# Designing a minibinder against a Bacillaceae acylphosphatase

The target is an acylphosphatase from Bacillaceae, possibly one domain of the full protein.

Target sequence: MAKLHAHMIISGRVQGVGFRFTTLQLADKYGITGWVRNLPDSTVEIEAEGKAEQLYQFIDQIKAGPSRVAKVRNVELSISDQLINYRTFNLKH

Starting binder, 88 residues: MSKVFKRAKKLMKKLKKLVKELRKKNGDDDAIMFSPKFKNGFFTVRLRFNLDDPKNRKFVSKLFDYILREVPEFPEEEEEERRRRRRQ

Predicted structure:
Amino acid sequence: MAKLHAHMIISGRVQGVGFRFTTLQLADKYGITGWVRNLPDSTVEIEAEGKAEQLYQFIDQIKAGPSRVAKVRNVELSISDQLINYRTFNLKH
Amino acid sequence: MSKVFKRAKKLMKKLKKLVKELRKKNGDDDAIMFSPKFKNGFFTVRLRFNLDDPKNRKFVSKLFDYILREVPEFPEEEEEERRRRRRQ
């Protein structure tokens, strides 16, 4: 099954609300590798790689707001078949 | 590669058609931006969407379905070649 790469910039009420921790849990659930970090402009940045169907499910959960306290208002998403080949999913600072 | 380029152009045309159709059905929604590119044997699709509008969720979901189903139609040999180059 082909892997895809996704890059996301997520805007809304997404920092200080458990977003990064919940993203780690979702990545583990769907077998996603990459990383998540907070940016200084109050957005969250994600790089995610995985099998296409699992990556879609991961992104769909992120779009829905992974916790009830988080509110996702806007997502900038880039999907590519050019892989970095991350081995794990980590917090990045 | 002429074959890979032709398939990428065909996919881009299908996705542009879908985006136009969905925008007509859901109205003119600037919250959804769609920019497919094919460069150096790689396909990239940029999307921007506003999740406050429920119509955008349905539209984005349909776009994801098309992208995920169409991406495997690119030559697997080129995908494997790119993976091998990255490992080297």
């Amino acid at each position: 099954m082909a892997k895809l790469h996704a890059h996301m910039i997520i805007s809304g009420r997404v920092q200080g609300v458990g977003f990064r921790f919940t993203t780690l849990q979702l990545a583990d659930k769907y077998g996603i590798t990459g990383w998540v970090r907070n940016l200084p402009d109050s957005t969250v940045e994600i790089e995610a790689e995985g099998k296409a169907e699992q990556l879609y499910q991961f992104i769909d959960q992120i779009k829905a707001g992974p916790s009830r306290v988080a509110k996702v208002r806007n997502v900038e998403l880039s999907i590519s078949d050019q892989l970095i080949n991350y081995r794990t999913f980590n917090l990045k600072h | 590669m002429s074959k890979v380029f032709k398939r990428a152009k065909k996919l881009m045309k299908k996705l542009k058609k879908l985006v136009k159709e969905l925008r007509k059905k859901n109205g003119d929604d600037d919250a959804i931006m769609f920019s497919p590119k094919f460069k150096n044997g790689f396909f990239t699709v940029r999307l921007r969407f506003n999740l406050d509008d429920p119509k955008n969720r349905k539209f984005v979901s349909k776009l994801f379905d098309y992208i995920l189903r169409e991406v495997p139609e690119f030559p697997e040999e080129e995908e494997e070649e790119r993976r091998r180059r990255r490992r080297q």

The structures and the binding outcomes described here are all computed from models, not measured, so every effect on binding is a prediction.

## Trial 1: V45M

The starting design is the first parent sequence. Val45 lies in the binder's second strand, where its backbone pairs with the backbone of target Ile79. The replacement is methionine.

Predicted binding is unchanged, so Val45 stays. Met45 keeps the backbone pairing and adds side-chain contact with Ile79. Elsewhere, binder Ser61 loses a hydrogen bond to target Tyr56, which may offset the gain.

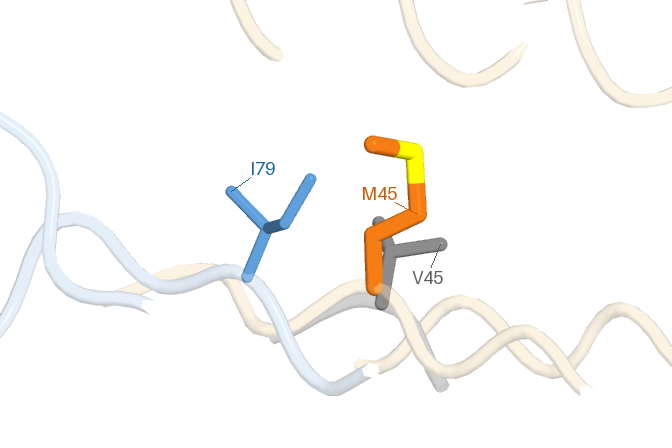
V45M beside target Ile79, with the old side chain in gray, the new one in orange and the target's residues in blue. These views use one predicted model apiece and draw its polar contacts as dashes; the text goes by what most predictions agree on, which may be fewer bonds.

## Trial 2: F42H

Phe42, at the start of the same strand, rests against target Asp81 and Gln82. The replacement is histidine.

This one scores above the parent sequence, and His42 is carried forward. It still touches both target residues and now hydrogen-bonds to Asp81. The likely reason is polarity: an acidic neighbor suits histidine better than a purely nonpolar ring.

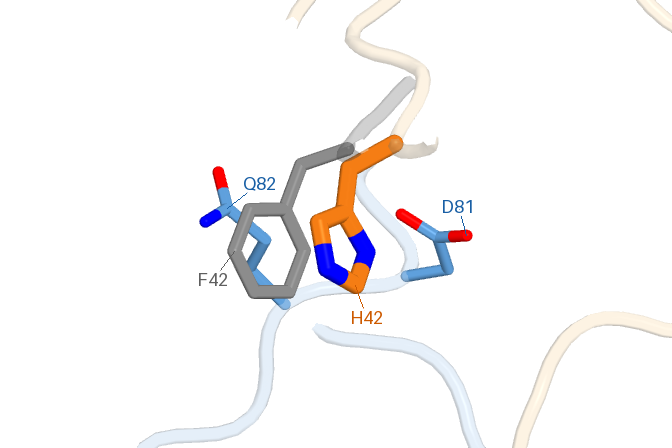
F42H beside target Asp81 and Gln82.

## Trial 3: F43E and F49L

Two strand residues change together. Phe43 makes backbone hydrogen bonds to target Ser80 and Asp81 and also touches Asp81 with its side chain. Phe49 pairs through its backbone with Val75 and covers Val75 and Leu77.

The double replacement scores far below the parent sequence and is dropped. The model gives no trustworthy placement for either new residue, so there are no contacts to interpret. Glu43 would bring negative charge close to Asp81, a plausible source of repulsion, but the pair cannot be separated.

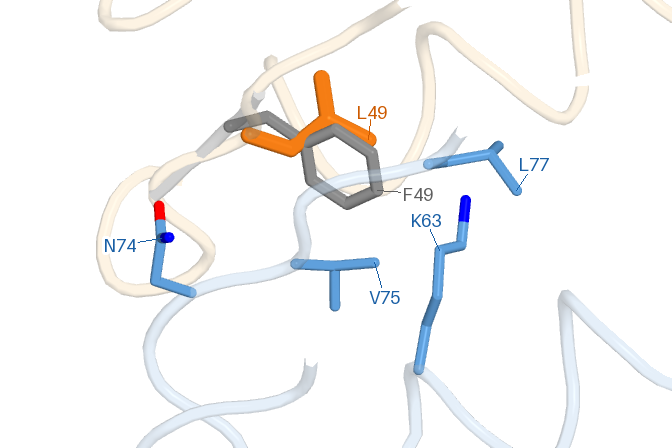
F49L beside target Lys63, Asn74, Val75 and Leu77.

## Trial 4: P72E

Pro72 sits late in the binder's second helix and has no steady contact with the target. The replacement is glutamate.

Predicted binding is unchanged, and proline remains in the parent sequence. Glu72 now reaches target Met1. One added contact at the very end of the target chain may simply be worth little.

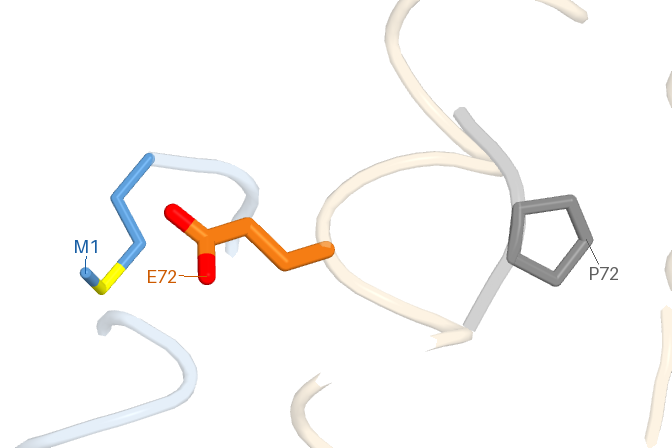
P72E beside target Met1, with the old binder laid onto the new pose.

## Trial 5: V45A

Position 45 comes up again, still pairing by backbone with target Ile79. This time valine gives way to alanine.

Predicted binding is reduced, and Val45 stays. The backbone pairing survives, so it cannot account for the drop. Alanine's smaller side chain probably leaves less nonpolar surface near Ile79, which fits with the larger methionine having done no harm here.

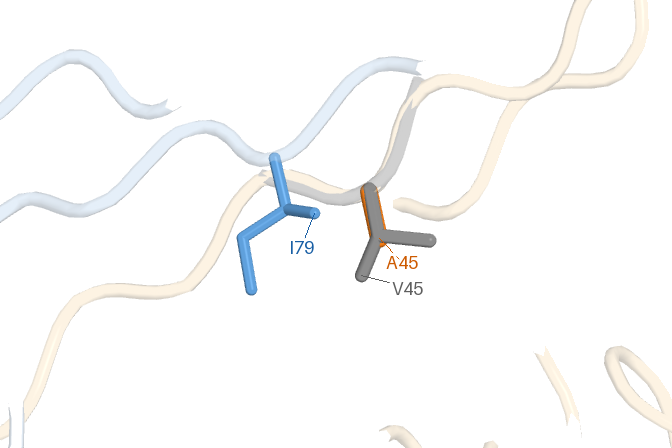
V45A beside target Ile79.

## Trial 6: F64L and D65R

These neighbors lie in the second helix, facing a helix of the target. Phe64 packs against target Tyr56 and Ile59, while Asp65 hydrogen-bonds to Tyr56. They become leucine and arginine.

The pair scores above the parent sequence, and both replacements are carried forward. Leu64 keeps Tyr56, gives up Ile59 and meets Lys63. Arg65 stays against Tyr56 and forms a salt bridge with target Glu53. That attraction of opposite charges is the likeliest benefit, though the trial does not isolate it.

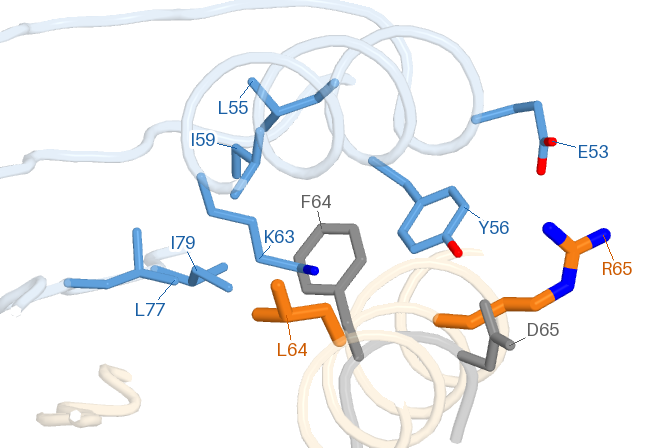
F64L and D65R beside target Glu53, Leu55, Tyr56, Ile59, Lys63, Leu77 and Ile79.

## Trial 7: F49Y and V71D

Phe49 pairs with the backbone of target Val75 and packs on Lys63, Val75 and Leu77. Val71, in the second helix, makes only slight contact with target Leu4. They become tyrosine and aspartate.

Predicted binding is greatly reduced, and neither replacement is kept. Tyr49 holds the strand pairing but no longer covers Leu77, while Asp71 has no steady contact at all. A charged group near nonpolar Leu4 is an unpromising match, but how the loss divides between the two is unknown.

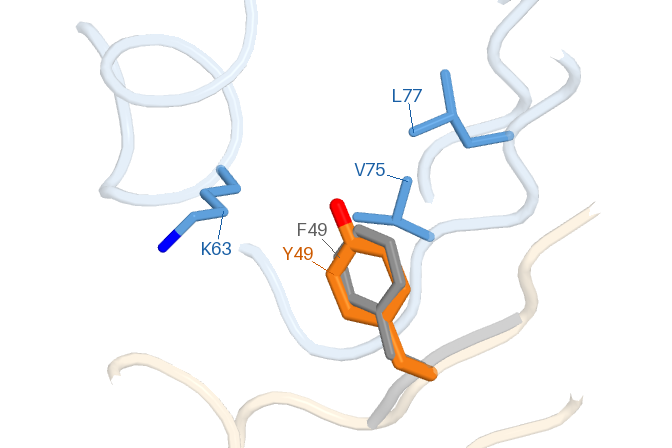
F49Y beside target Lys63, Val75 and Leu77.

## Trial 8: P75A

Pro75 lies near the end of the second helix, without a steady target contact. The replacement is alanine.

The new sequence scores above its parent, and Ala75 is carried forward. Its own contact, with target Asp81, is faint, and other contacts both come and go, so the interface hardly explains the result. Alanine suits a helix better than proline does, and the benefit may come from there.

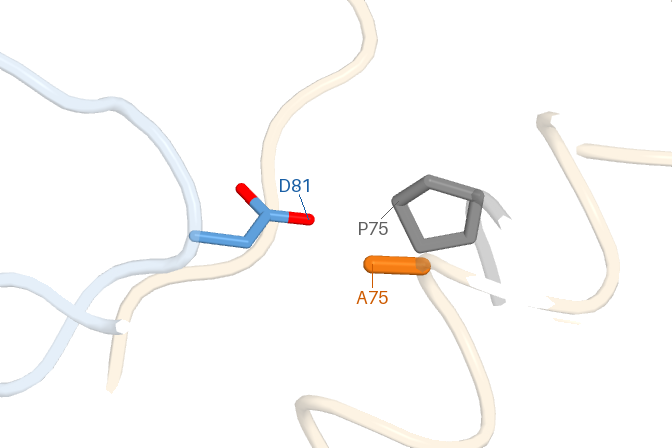
P75A beside target Asp81, with the old binder laid onto the new pose.

## Trial 9: F49M and L51I

Phe49 covers target Val75 and Leu77 and pairs with Val75. Leu51, in the loop just after the strand, packs on Lys63 and Val72 and pairs with the backbone of Arg73. They become methionine and isoleucine.

Predicted binding is reduced, so Phe49 and Leu51 remain. Both new residues keep the old contacts, and each even gains one: Met49 with Asn74, Ile51 with the Arg73 side chain. The losses are elsewhere, in salt bridges from binder Arg48 to target Glu76 and from binder Asp52 to target Arg73. Those may be the cost.

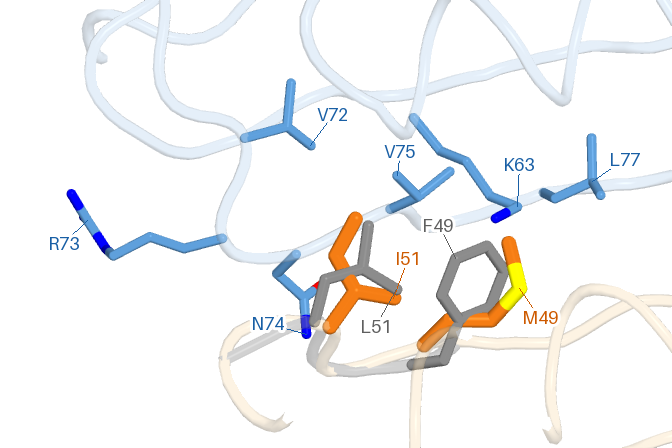
F49M and L51I beside target Lys63, Val72, Arg73, Asn74, Val75 and Leu77.

## Trial 10: L68F

Leu68, in the middle of the second helix, packs on target Leu4, Tyr56 and Ile79. The replacement is phenylalanine.

It scores above the parent sequence, and Phe68 is carried forward. The ring keeps all three contacts and adds Ala52, Leu55 and Ile59. A larger nonpolar side chain probably fills this greasy pocket more fully, and here a single replacement earns the credit.

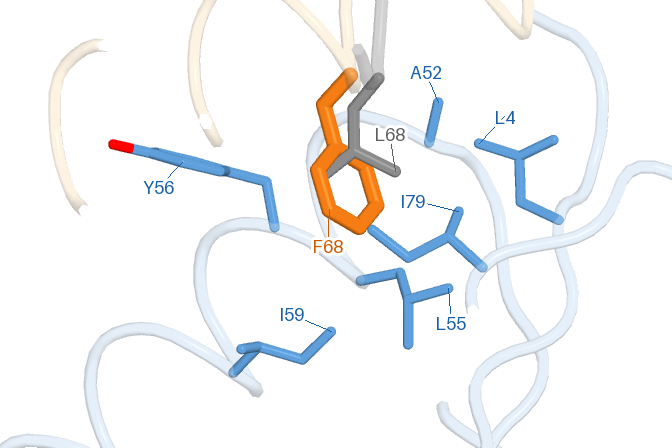
L68F beside target Leu4, Ala52, Leu55, Tyr56, Ile59 and Ile79.

## Trial 11: L47F

Leu47, midway along the strand, pairs with the backbone of target Leu77 and packs on its side chain. The replacement is phenylalanine.

Predicted binding is reduced, and Leu47 stays. Phe47 retains both interactions and adds Ile79, so the contacts do not explain the drop. The bulk of the ring may be hard to accommodate here.

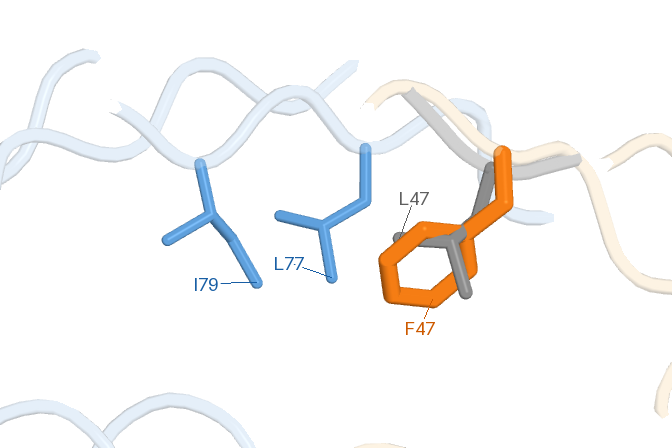
L47F beside target Leu77 and Ile79.

## Trial 12: F68I

Phe68 now touches six target residues: Leu4, Ala52, Leu55, Tyr56, Ile59 and Ile79. The replacement is isoleucine.

The result falls below the parent sequence, and Phe68 is retained. Ile68 reaches only Ala52 and Tyr56. It is just as nonpolar in character, so the likely shortfall is size.

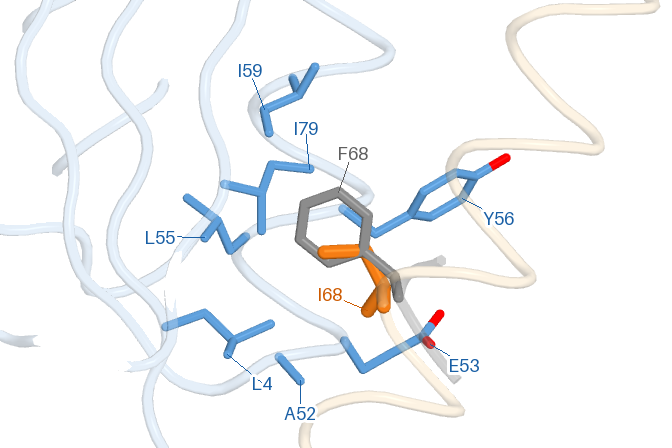
F68I beside target Leu4, Ala52, Glu53, Leu55, Tyr56, Ile59 and Ile79.

## Trial 13: H42V and L47M

His42 hydrogen-bonds to target Asp81 and packs on Gln82; Leu47 pairs with and covers Leu77. They become valine and methionine.

Predicted binding is unchanged, and the parent sequence stands. Val42 keeps Gln82 but loses the bond to Asp81. Met47 keeps its old contacts and adds Ile79. One change may offset the other, but the trial cannot show it.

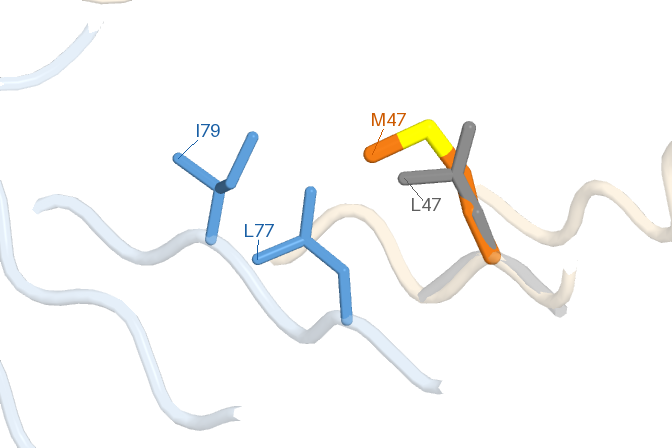
L47M beside target Leu77 and Ile79.

## Trial 14: H42N and N50G

His42 again has its hydrogen bond to target Asp81 and its contact with Gln82. Asn50, near the strand's end, grazes Arg73 and Asn74. They become asparagine and glycine.

The pair scores far below the parent sequence and is dropped. Asn42 touches both Asp81 and Gln82 but makes no hydrogen bond, and Gly50's slight contacts look the same as before. Glycine's flexibility may loosen the strand, though the two effects are not separated.

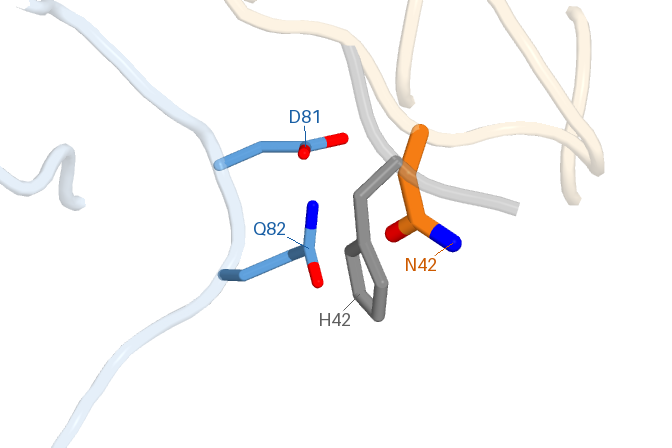
H42N beside target Asp81 and Gln82.

## Trial 15: V60I and A75L

Val60, early in the second helix, packs on target Lys63. Ala75, near its end, lightly touches Ala2 and Asp81. They become isoleucine and leucine.

Predicted binding is unchanged, and neither is adopted. Ile60 repeats the Lys63 contact, and Leu75 packs more firmly on Asp81 but leaves Ala2. Binder Thr44 also loses its contacts with Ser80, so extra bulk may bring no net gain.

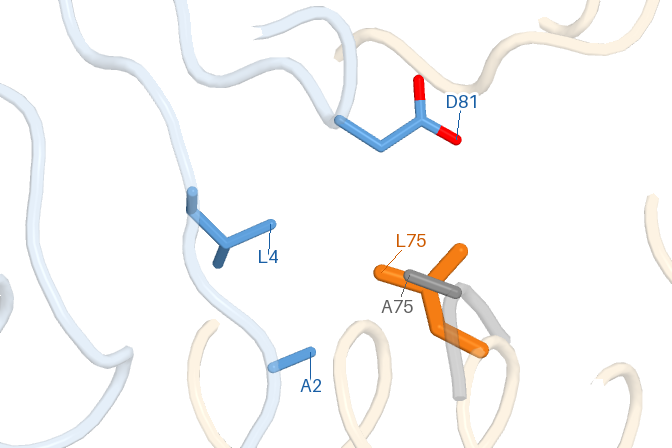
A75L beside target Ala2, Leu4 and Asp81.

## Trial 16: V71M and P72E

Val71 packs on target Leu4, and Pro72 on Leu4 and Ala52. They become methionine and glutamate.

The pair scores above the parent sequence, and both are carried forward. Met71 keeps Leu4 and adds Ile79 and Ser80; Glu72 keeps only Ala52. Methionine's longer nonpolar side chain is the likelier contributor, since P72E alone made no difference in an earlier background, but V71M was never tried alone.

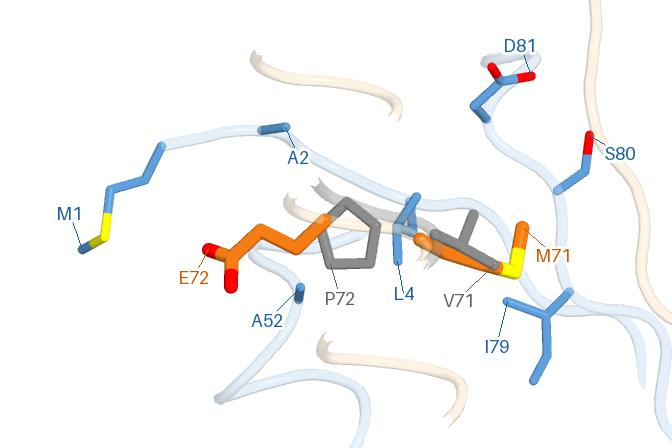
V71M and P72E beside target Met1, Ala2, Leu4, Ala52, Ile79, Ser80 and Asp81.

## The best design

The sequence from trial 16 is the best of the run, and its predicted binding is far above that of the starting design. It carries F42H, F64L, D65R, L68F, V71M, P72E and P75A.

Best binder sequence: MSKVFKRAKKLMKKLKKLVKELRKKNGDDDAIMFSPKFKNGHFTVRLRFNLDDPKNRKFVSKLLRYIFREMEEFAEEEEEERRRRRRQ

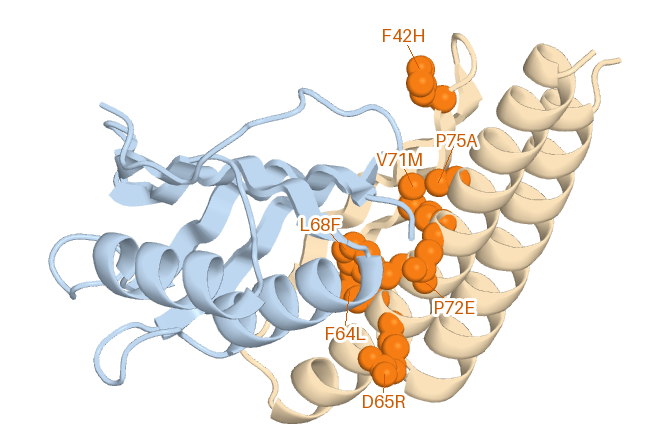
The whole complex, target in pale blue and binder in pale orange, with side chains that differ from the start shown as orange spheres.

## What this target wants from a binder

The predictions favor a strand that pairs with target residues 75 to 81, and a helix that covers Leu4, the target helix around Tyr56, and Ile79.

On the strand, position 45 wants at least valine's bulk: methionine is tolerated, alanine is not. Position 47 favors leucine over phenylalanine. Phenylalanine is the safest choice at 49, since leucine, tyrosine and methionine all appeared in losing pairs, though never alone. At 42, histidine beats phenylalanine; valine held level in a pair, and asparagine fell in one.

On the helix, position 68 gives the clearest lesson: a large aromatic side chain outperforms both leucine and isoleucine. Leucine at 64 with arginine at 65 is favored as a pair, with Glu53 offering the arginine a partner. A long nonpolar side chain at 71 looks helpful, and alanine is preferred to proline at 75.

What to avoid is less certain, because the worst results came from pairs. Acidic residues at 43 or 71 and glycine at 50 are all suspects, none of them tested alone.